# Side-chain replacements in a minibinder against an adaptin-like domain

The target was a clathrin/coatomer adaptor adaptin-like N-terminal domain-containing protein from Protostomia.

Target sequence: MACFMTPDLARDLHSDIMSLINSSKPYLRKKAILLMYRVFLKYPDALRICFPRLKEKLEDSDPGVQSAAVNVICELARKNPQNYLALAPIFFKLMNTSTNNWVLIKIIKLISIHYI

Starting binder sequence: SEEIREILARIMKKRMRRLLEEIKKDNSPEVRRALRELLKIFKKRLPDGLPPETIDKLEDFADSNTTDGADELISLLA

The two are predicted to dock like this:
């Protein structure tokens, strides 16, 4: 089974993700992040299309949404660490400003594994 | 890189000081768990960033139920 069997499937998944990721409701934005991760596992090329939306959620106002984005990026970084070197400025910003201790701890783990 | 290790150590010590201040204010089990997790990472990845006796004292404090000694530990992390 091919990961990107049709343009129609890719378009439908993108549309669903964009609808959820732009919702005013945090639980729907979190659902979008989790859907993005499942899509990335099956359709790696979709990563290029959806990654900017995932990156934006690192600064989401909702702690649950932010934590989900950090978790997904940590999983992706385990597989391809070089792809996340450009995120260092955002991660240092989050380490200095975040009040969520568990988000901070996940970011510290990511930095400690890949930058030292 | 040595530069990144120094930056990370400085950030982690600053956060540990903040967690100790939070424990003084509200002796929260959640904050103690966060402190223990930071200490685990620090000990594993940056063992030369603090004296071993300071790391031992921080671990003992995190595993305790008292706020006594928090100010001394904050000073040691300066």
């Amino acid at each position: 089974m091919a990961c990107f069997m049709t343009p129609d499937l890719a378009r439908d998944l993108h549309s669903d993700i964009m609808s959820l990721i732009n919702s005013s409701k945090p639980y729907l934005r979190k659902k979008a992040i989790l859907l993005m991760y499942r899509v990335f596992l099956k359709y790696p090329d979709a990563l290029r299309i959806c990654f900017p939306r995932l990156k934006e959620k690192l600064e989401d106002s909702d702690p649950g949404v932010q934590s989900a984005a950090v978790n997904v990026i940590c999983e992706l970084a385990r597989k391809n660490p070089q792809n996340y070197l450009a995120l260092a400025p955002i991660f240092f910003k989050l380490m200095n400003t975040s009040t969520n201790n568990w988000v901070l701890i996940k970011i510290i783990k990511l930095i400690s594994i890949h930058y030292i | 890189s040595e530069e990144i290790r120094e930056i990370l150590a400085r950030i982690m010590k600053k956060r540990m000081r903040r967690l100790l201040e939070e424990i003084k204010k509200d002796n929260s089990p959640e904050v103690r768990r966060a402190l223990r997790e930071l200490l685990k990472i620090f000990k594993k990845r940056l063992p030369d960033g603090l004296p071993p006796e300071t790391i031992d004292k921080l671990e003992d404090f995190a595993d305790s139920n008292t706020t006594d000694g928090a100010d001394e530990l904050i000073s040691l992390l300066a």

All structures were computed, as was every judgment of whether a change raised, lowered or preserved binding; nothing was measured.

## 1. Ala34Gln and Phe42Gln

The binder variant carrying Ala34Gln and Phe42Gln was predicted to be affinity-enhancing, and it succeeded the starting binder as the incumbent, the best design so far. In helix 2, Ala34 had rested against the target's Asn101 and Trp102. The longer glutamine kept that packing, reached Ile105 and hydrogen-bonded to Asn101, which the binder's Leu19 and Glu22 now also engaged. Position 42 made no steady target contact in either form. Gln34 was therefore the likelier contributor, although the two replacements were not separated.

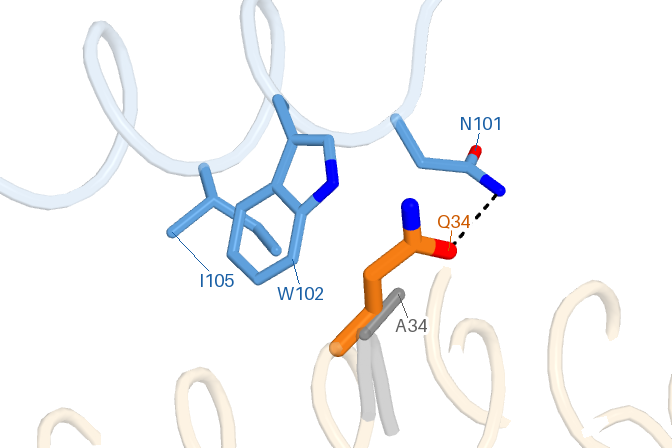
Ala34Gln beside target Asn101, Trp102 and Ile105, with the old side chain gray, the new one orange and the target's residues blue. Each close-up shows one of several predicted models, with close polar atoms joined by dashes; the description keeps to bonds found in a majority of the models.

## 2. Leu38Phe and Leu46Tyr

With Leu38Phe and Leu46Tyr, predicted affinity came out behind the incumbent's, and both were dropped. Phe38 added the target's Leu104 to the leucine's contacts with Ile105 and Ile108. In the loop after helix 2, Leu46 had only grazed target Ile116, whereas tyrosine packed against it and hydrogen-bonded to Ser112. Meanwhile, the binder's Leu8 shifted from target Ile108 and Ser112 toward Phe92 and Ile116. The added bulk may have gained local contacts at the expense of helix 1's fit.

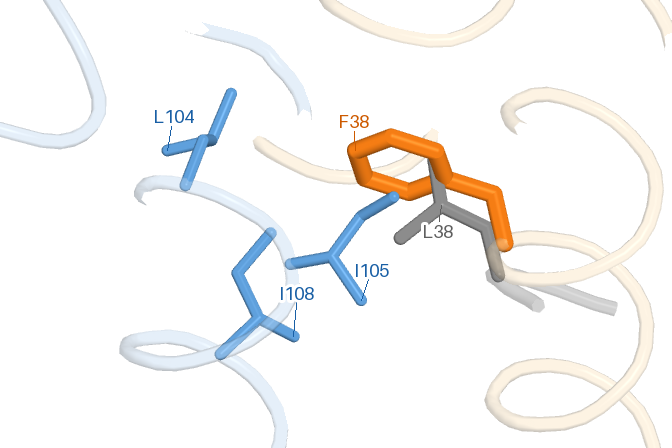
Leu38Phe with target Leu104, Ile105 and Ile108.

## 3. Arg45Gln

Arg45Gln left the binder about as potent as the incumbent in the prediction, and was not kept. Glutamine packed against the target's Ser112 and Ile113 as arginine had, although the binder's Ile4 and Arg5 lost touch with Ile116. This helix 2 position seemed to contribute through the length of its side chain, with little need for charge.

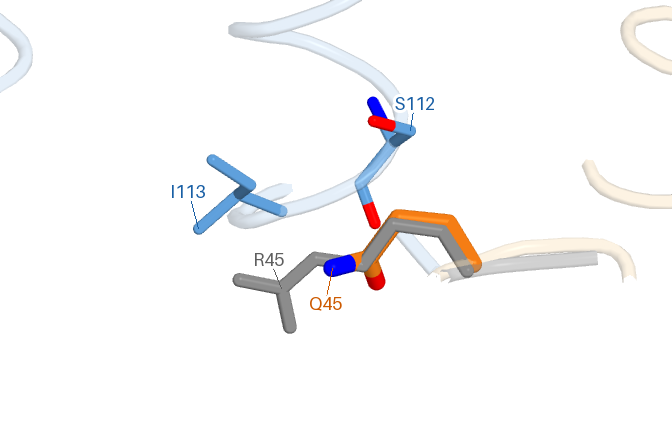
Arg45Gln with target Ser112 and Ile113.

## 4. Glu22Ala and Arg33Gln

The Glu22Ala, Arg33Gln variant was computed to be affinity-preserving, so the incumbent stayed. Alanine gave up the hydrogen bond from helix 1 to the target's Asn101, and the binder's Leu19 lost that residue too. Gln33 lay against target Trp102 as arginine had. Neither the Glu22 bond nor the Arg33 charge appeared essential.

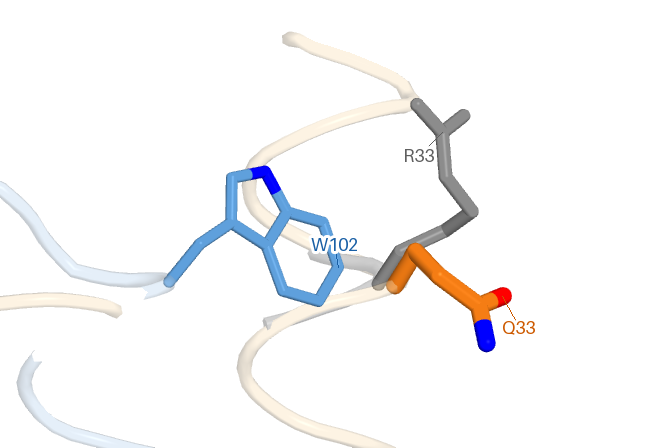
Arg33Gln with target Trp102.

## 5. Glu22Val

The modelled affinity of the Glu22Val variant came out about even with the incumbent's, and it was set aside. Valine could not hydrogen-bond to the target's Asn101, and some packing by the binder's Ile4, Leu19 and Leu38 lapsed. The bond again looked dispensable, perhaps because water competes well for such polar partners.

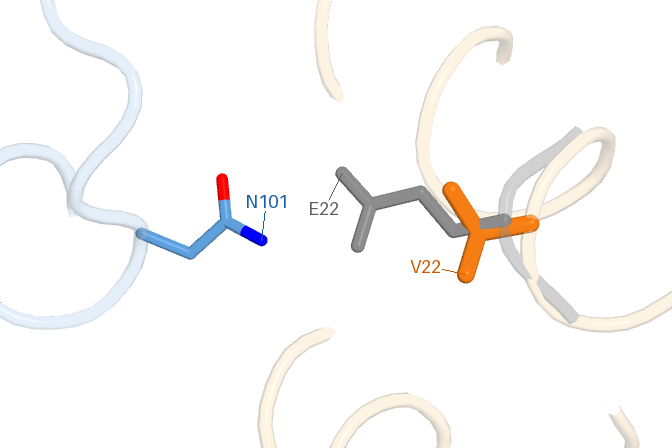
Glu22Val with target Asn101.

## 6. Ile41Phe

Ile41Phe was predicted to make the binder far less potent, and was discarded. In helix 2, Ile41 had packed against the target's Ile108 and Lys109. With phenylalanine, the complex could not be modelled with confidence, leaving no contacts to compare. A plausible reading was that the rigid ring did not fit where the compact isoleucine had.

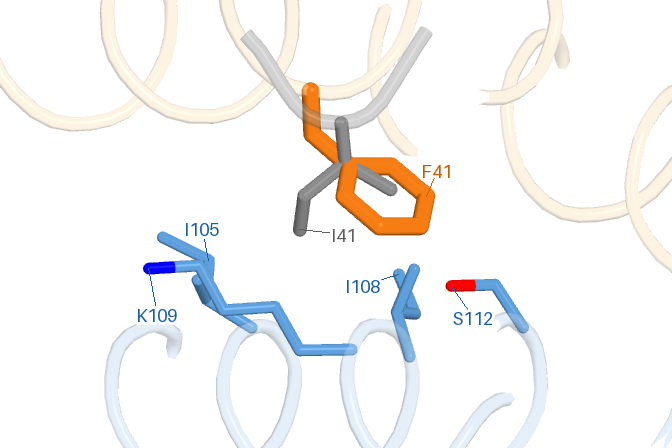
Ile41Phe with target Ile105, Ile108, Lys109 and Ser112.

## 7. Ile4Met and Gln42Met

Ile4Met with Gln42Met was predicted to preserve affinity, and neither was carried forward. Near the start of helix 1, Met4 kept the target's Ile116 while exchanging Tyr115 for Phe92. Position 42 still had no steady partner on the target. This end of the interface apparently accepted either hydrophobic shape at position 4.

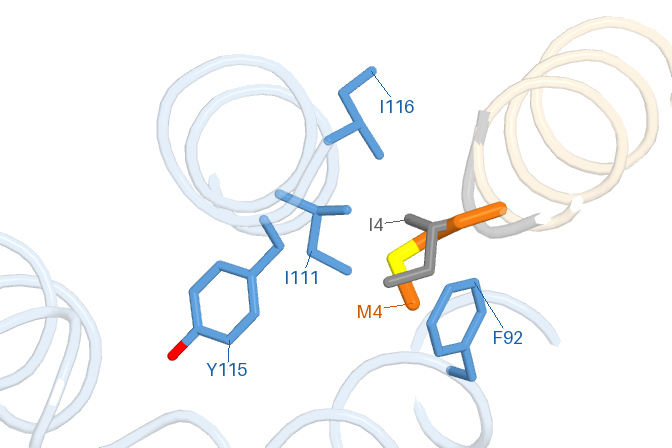
Ile4Met with target Phe92, Ile111, Tyr115 and Ile116.

## 8. Gln34Asn, Ile41Met and Leu46Tyr

Combining Gln34Asn, Ile41Met and Leu46Tyr put computed affinity far behind the incumbent's, and all were dropped. One methylene shorter than glutamine, Asn34 still touched the target's Asn101 but lost the hydrogen bond and the packing on Trp102 and Ile105. Met41 retained isoleucine's partners. Tyr46 again bonded to target Ser112, and again the binder's Leu8 left Ile108 and Ser112. That repetition cast suspicion on Tyr46, but the shortened residue 34 could also have been costly.

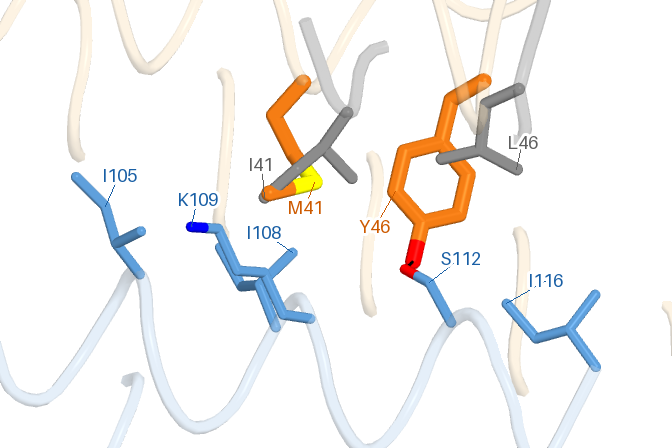
Ile41Met and Leu46Tyr with target Ile105, Ile108, Lys109, Ser112 and Ile116.

## 9. Glu22His and Gln34Trp

Glu22His and Gln34Trp together made the binder far less potent in the prediction, so the incumbent stood. Both positions lost their hydrogen bonds to the target's Asn101, although Trp34 still packed against Asn101, Trp102 and Ile105. The binder's Glu30 also lost its bond to Trp102. Since position 22 had already tolerated losing its bond, the bulky tryptophan was the stronger suspect.

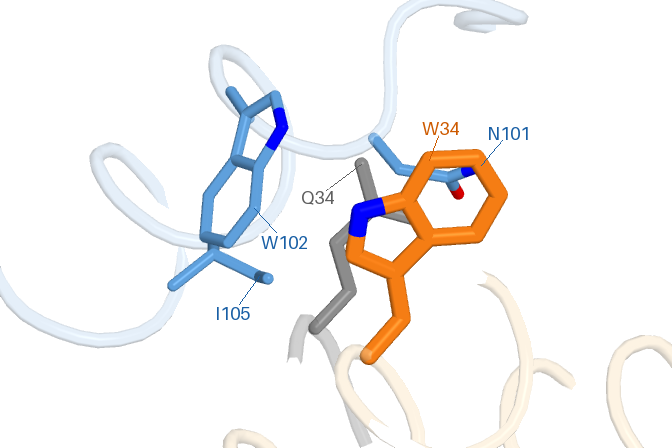
Gln34Trp with target Asn101, Trp102 and Ile105.

## 10. Glu30Gln and Leu38Phe

The Glu30Gln, Leu38Phe variant was modelled as affinity-preserving and was not adopted. In helix 2, Gln30 stayed against the target's Trp102 without glutamate's hydrogen bond, and Phe38 again reached Leu104. Phenylalanine thus seemed tolerable here, which pointed further toward Tyr46 as the liability in design 2.

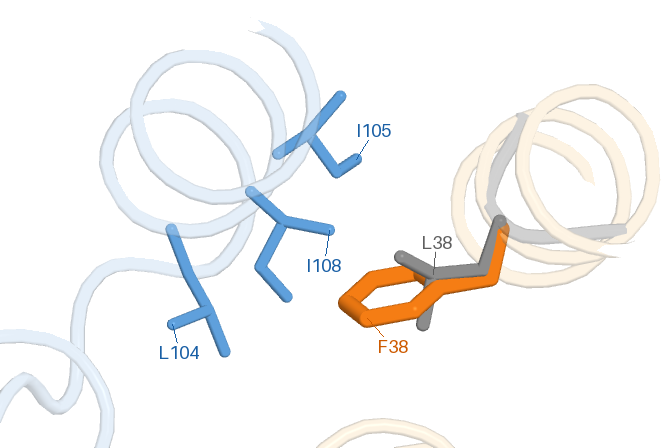
Leu38Phe with target Leu104, Ile105 and Ile108.

## 11. Leu19Met

The predicted affinity of the Leu19Met variant came out ahead, making it the incumbent. Like leucine, methionine packed against the target's Asn101. The gains lay nearby on helix 1, where the binder's Lys14 hydrogen-bonded to target Asn96 and Arg18 to that residue's backbone, while in helix 2 Leu38 lost Ile105. The flexible, unbranched methionine may have let helix 1 settle more favorably, though its own contacts did not explain the improvement.

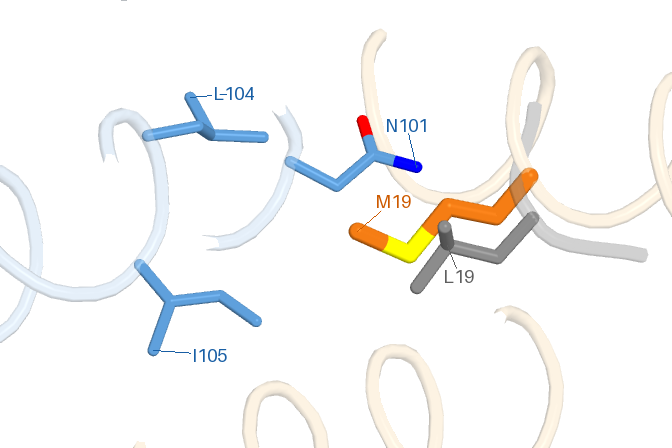
Leu19Met with target Asn101, Leu104 and Ile105.

## 12. Glu37Asp

Glu37Asp was expected to leave the binder about equally potent, and was not retained. The shorter side chain in helix 2 kept the target's Ile105 but no longer reached Trp102, which also lost its bond with the binder's Glu30 and its packing with Gln34. New contact between the binder's Met19 and Ile105 may have compensated.

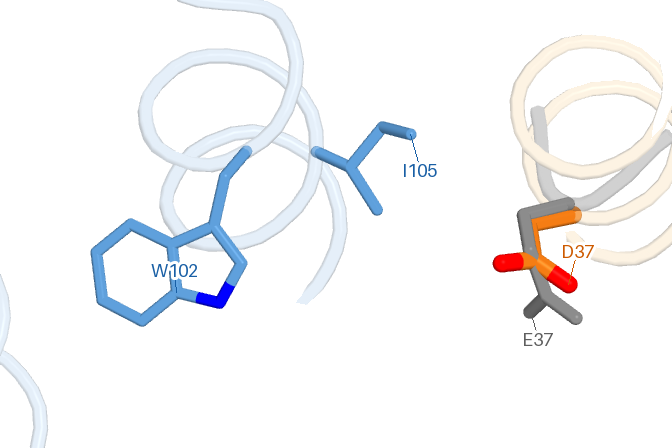
Glu37Asp with target Trp102 and Ile105.

## 13. Arg15Thr, Gln34Val and Leu38Trp

The variant with Arg15Thr, Gln34Val and Leu38Trp was predicted to be strongly affinity-lowering, and was discarded. No reliable bound structure emerged. From helix 1, Arg15 had hydrogen-bonded to the target's Asn101 and to the backbone of Met95 and Ser98. Threonine lacked that reach, valine could not supply Gln34's bond, and tryptophan put a large ring beside target Ile108. Blame could not be divided among them.

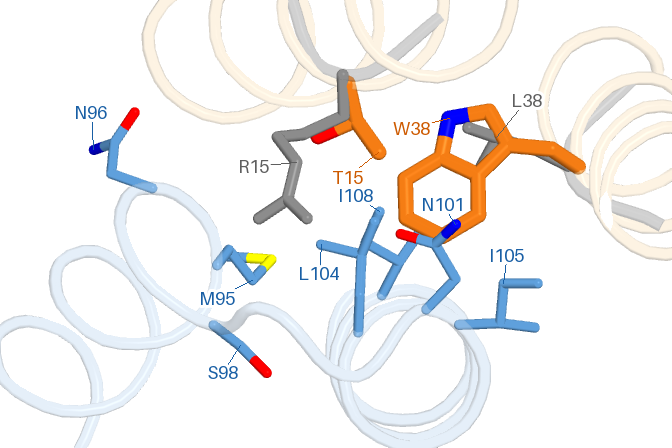
Arg15Thr and Leu38Trp, laid onto the earlier design's pose, with target Met95, Asn96, Ser98, Asn101, Leu104, Ile105 and Ile108.

## 14. Ile7Ala and Arg15Thr

With Ile7Ala and Arg15Thr, computed affinity came out about even, and the incumbent remained. Ala7, in helix 1, still touched the target's Phe92. Thr15 lost arginine's hydrogen bonds and only brushed Leu104 and Ile108, and the binder's Lys14 and Arg18 released target Asn96. New packing of binder Ile11 on Ile108 and Met19 on Ile105 may have offset these losses. Arg15Thr alone was therefore unlikely to explain design 13.

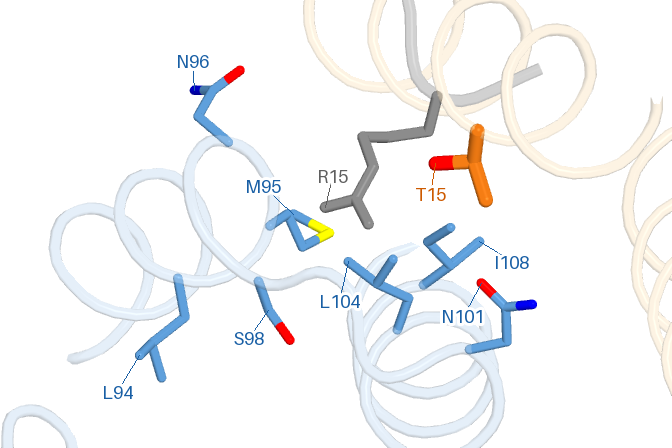
Arg15Thr with target Leu94, Met95, Asn96, Ser98, Asn101, Leu104 and Ile108.

## 15. Met19Leu and Gln34Tyr

Met19Leu with Gln34Tyr was predicted to render the binder less potent, and both were dropped. The restored leucine made only faint contact with the target's Asn101. Tyr34 packed on Asn101 and Ile105 but lost glutamine's hydrogen bond and its contact with Trp102. The binder's Glu22 and Glu30 lost their bonds too. Undoing the methionine probably cost something by itself, so the tyrosine's share was uncertain.

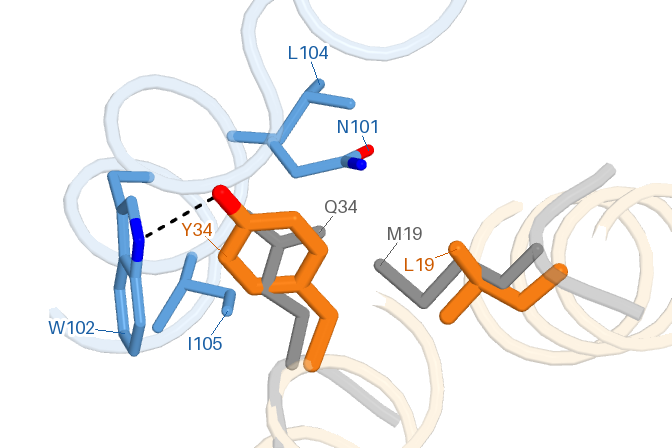
Gln34Tyr and Met19Leu with target Asn101, Trp102, Leu104 and Ile105.

## 16. Met12Phe and Arg15Gln

The Met12Phe, Arg15Gln variant was computed to be affinity-lowering and was not kept. Phe12 packed on the target's Ile108 as methionine had, but the binder's Leu8, a helical turn away, lost Met95 and Ile108. Gln15 made only glancing contacts, without arginine's hydrogen bonds. Because those bonds had been expendable in design 14, crowding by Phe12 was a reasonable, though unproven, explanation.

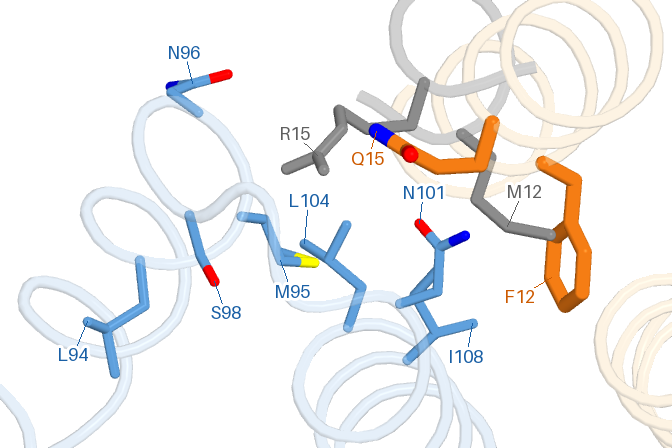
Arg15Gln and Met12Phe with target Leu94, Met95, Asn96, Ser98, Asn101, Leu104 and Ile108.

## 17. Leu8Glu and Arg18Glu

With Leu8Glu and Arg18Glu, predicted affinity fell behind, and the incumbent was unchanged. Leu8 had lain against the target's Met95, Ile108, Ile111, Ser112 and Ile116, of which glutamate kept only Ile108. Glu18 lost arginine's bond to the backbone of target Asn96, which the binder's Lys14 took up. Placing a carboxylate against a largely hydrophobic patch was the likely penalty, since charged groups shed water reluctantly.

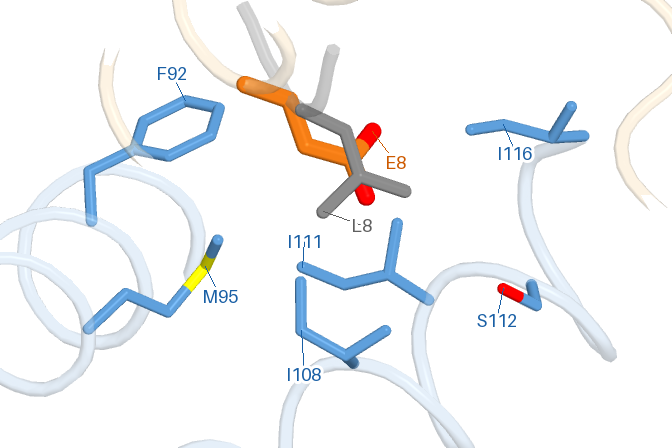
Leu8Glu with target Phe92, Met95, Ile108, Ile111, Ser112 and Ile116.

## 18. Leu8Ser, Arg18Glu and Glu37Ile

Leu8Ser, Arg18Glu and Glu37Ile together were predicted to make the binder more potent, and this design became the incumbent. Ser8 merely skimmed the hydrophobic patch but brought no charge to it. Glu18 again had no steady contact, while the binder's Lys14 bonded to the backbone of target Asn96 and Arg15 packed against that residue. Ile37 kept glutamate's partners, the target's Trp102 and Ile105, with a nonpolar surface that probably suited them better. No replacement was isolated, but the result suggested that design 17 had suffered more from Glu8 than from Glu18 or the absence of leucine.

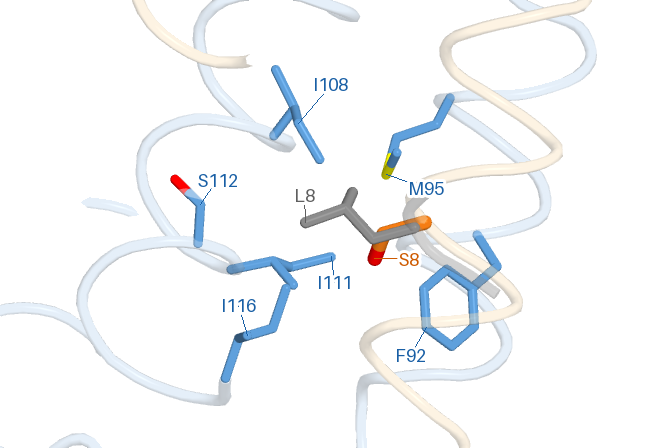
Leu8Ser with target Phe92, Met95, Ile108, Ile111, Ser112 and Ile116.

## What the predictions favored

Design 18 was the best overall, with a confidently modelled interface and predicted binding far better than the starting binder's. It carried Leu8Ser, Arg18Glu, Leu19Met, Gln34 in place of Ala34, Glu37Ile and Phe42Gln.

Final binder sequence: SEEIREISARIMKKRMREMLEEIKKDNSPEVRRQLRILLKIQKKRLPDGLPPETIDKLEDFADSNTTDGADELISLLA

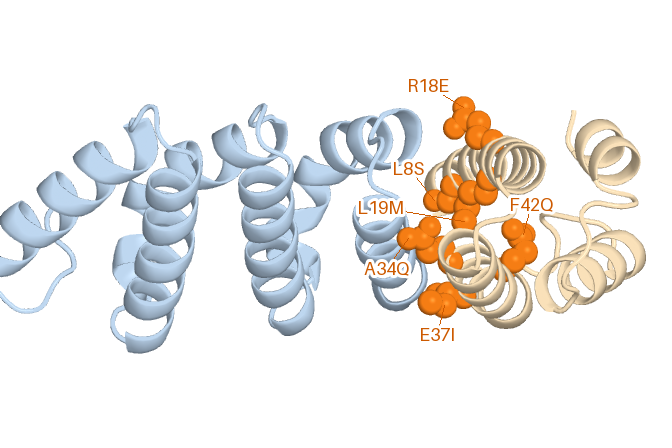
The whole final complex, with the target pale blue, the binder pale orange and the side chains that differ from the start as orange spheres.

The predictions favored two binder helices that covered the target's hydrophobic surface with moderately sized side chains. In helix 1, Ile4, Ile7 and Ile11 met target Phe92, and Met12 met Ile108. In helix 2, Ile37, Leu38 and Ile41 covered target Trp102, Leu104, Ile105, Ile108 and Lys109, while a long side chain at position 45 reached Ser112 and Ile113.

Around the target's Asn101, the predictions favored a flexible methionine at binder position 19 and a glutamine at 34, able both to pack and to hydrogen-bond. Every design that replaced Gln34 fared worse, though always with other changes present. The binder's Lys14 and Arg15 bonded to the target around Met95, Asn96 and Ser98, but these bonds, like those of Glu22 and Glu30, could be lost without a net predicted cost.

The clearest thing to avoid was phenylalanine at binder position 41. With less certainty, the predictions also disfavored aromatic rings at 12, 34 and 46, tryptophan at 38, a shorter side chain than glutamine at 34, and a negative charge at 8, where a small neutral residue was accepted.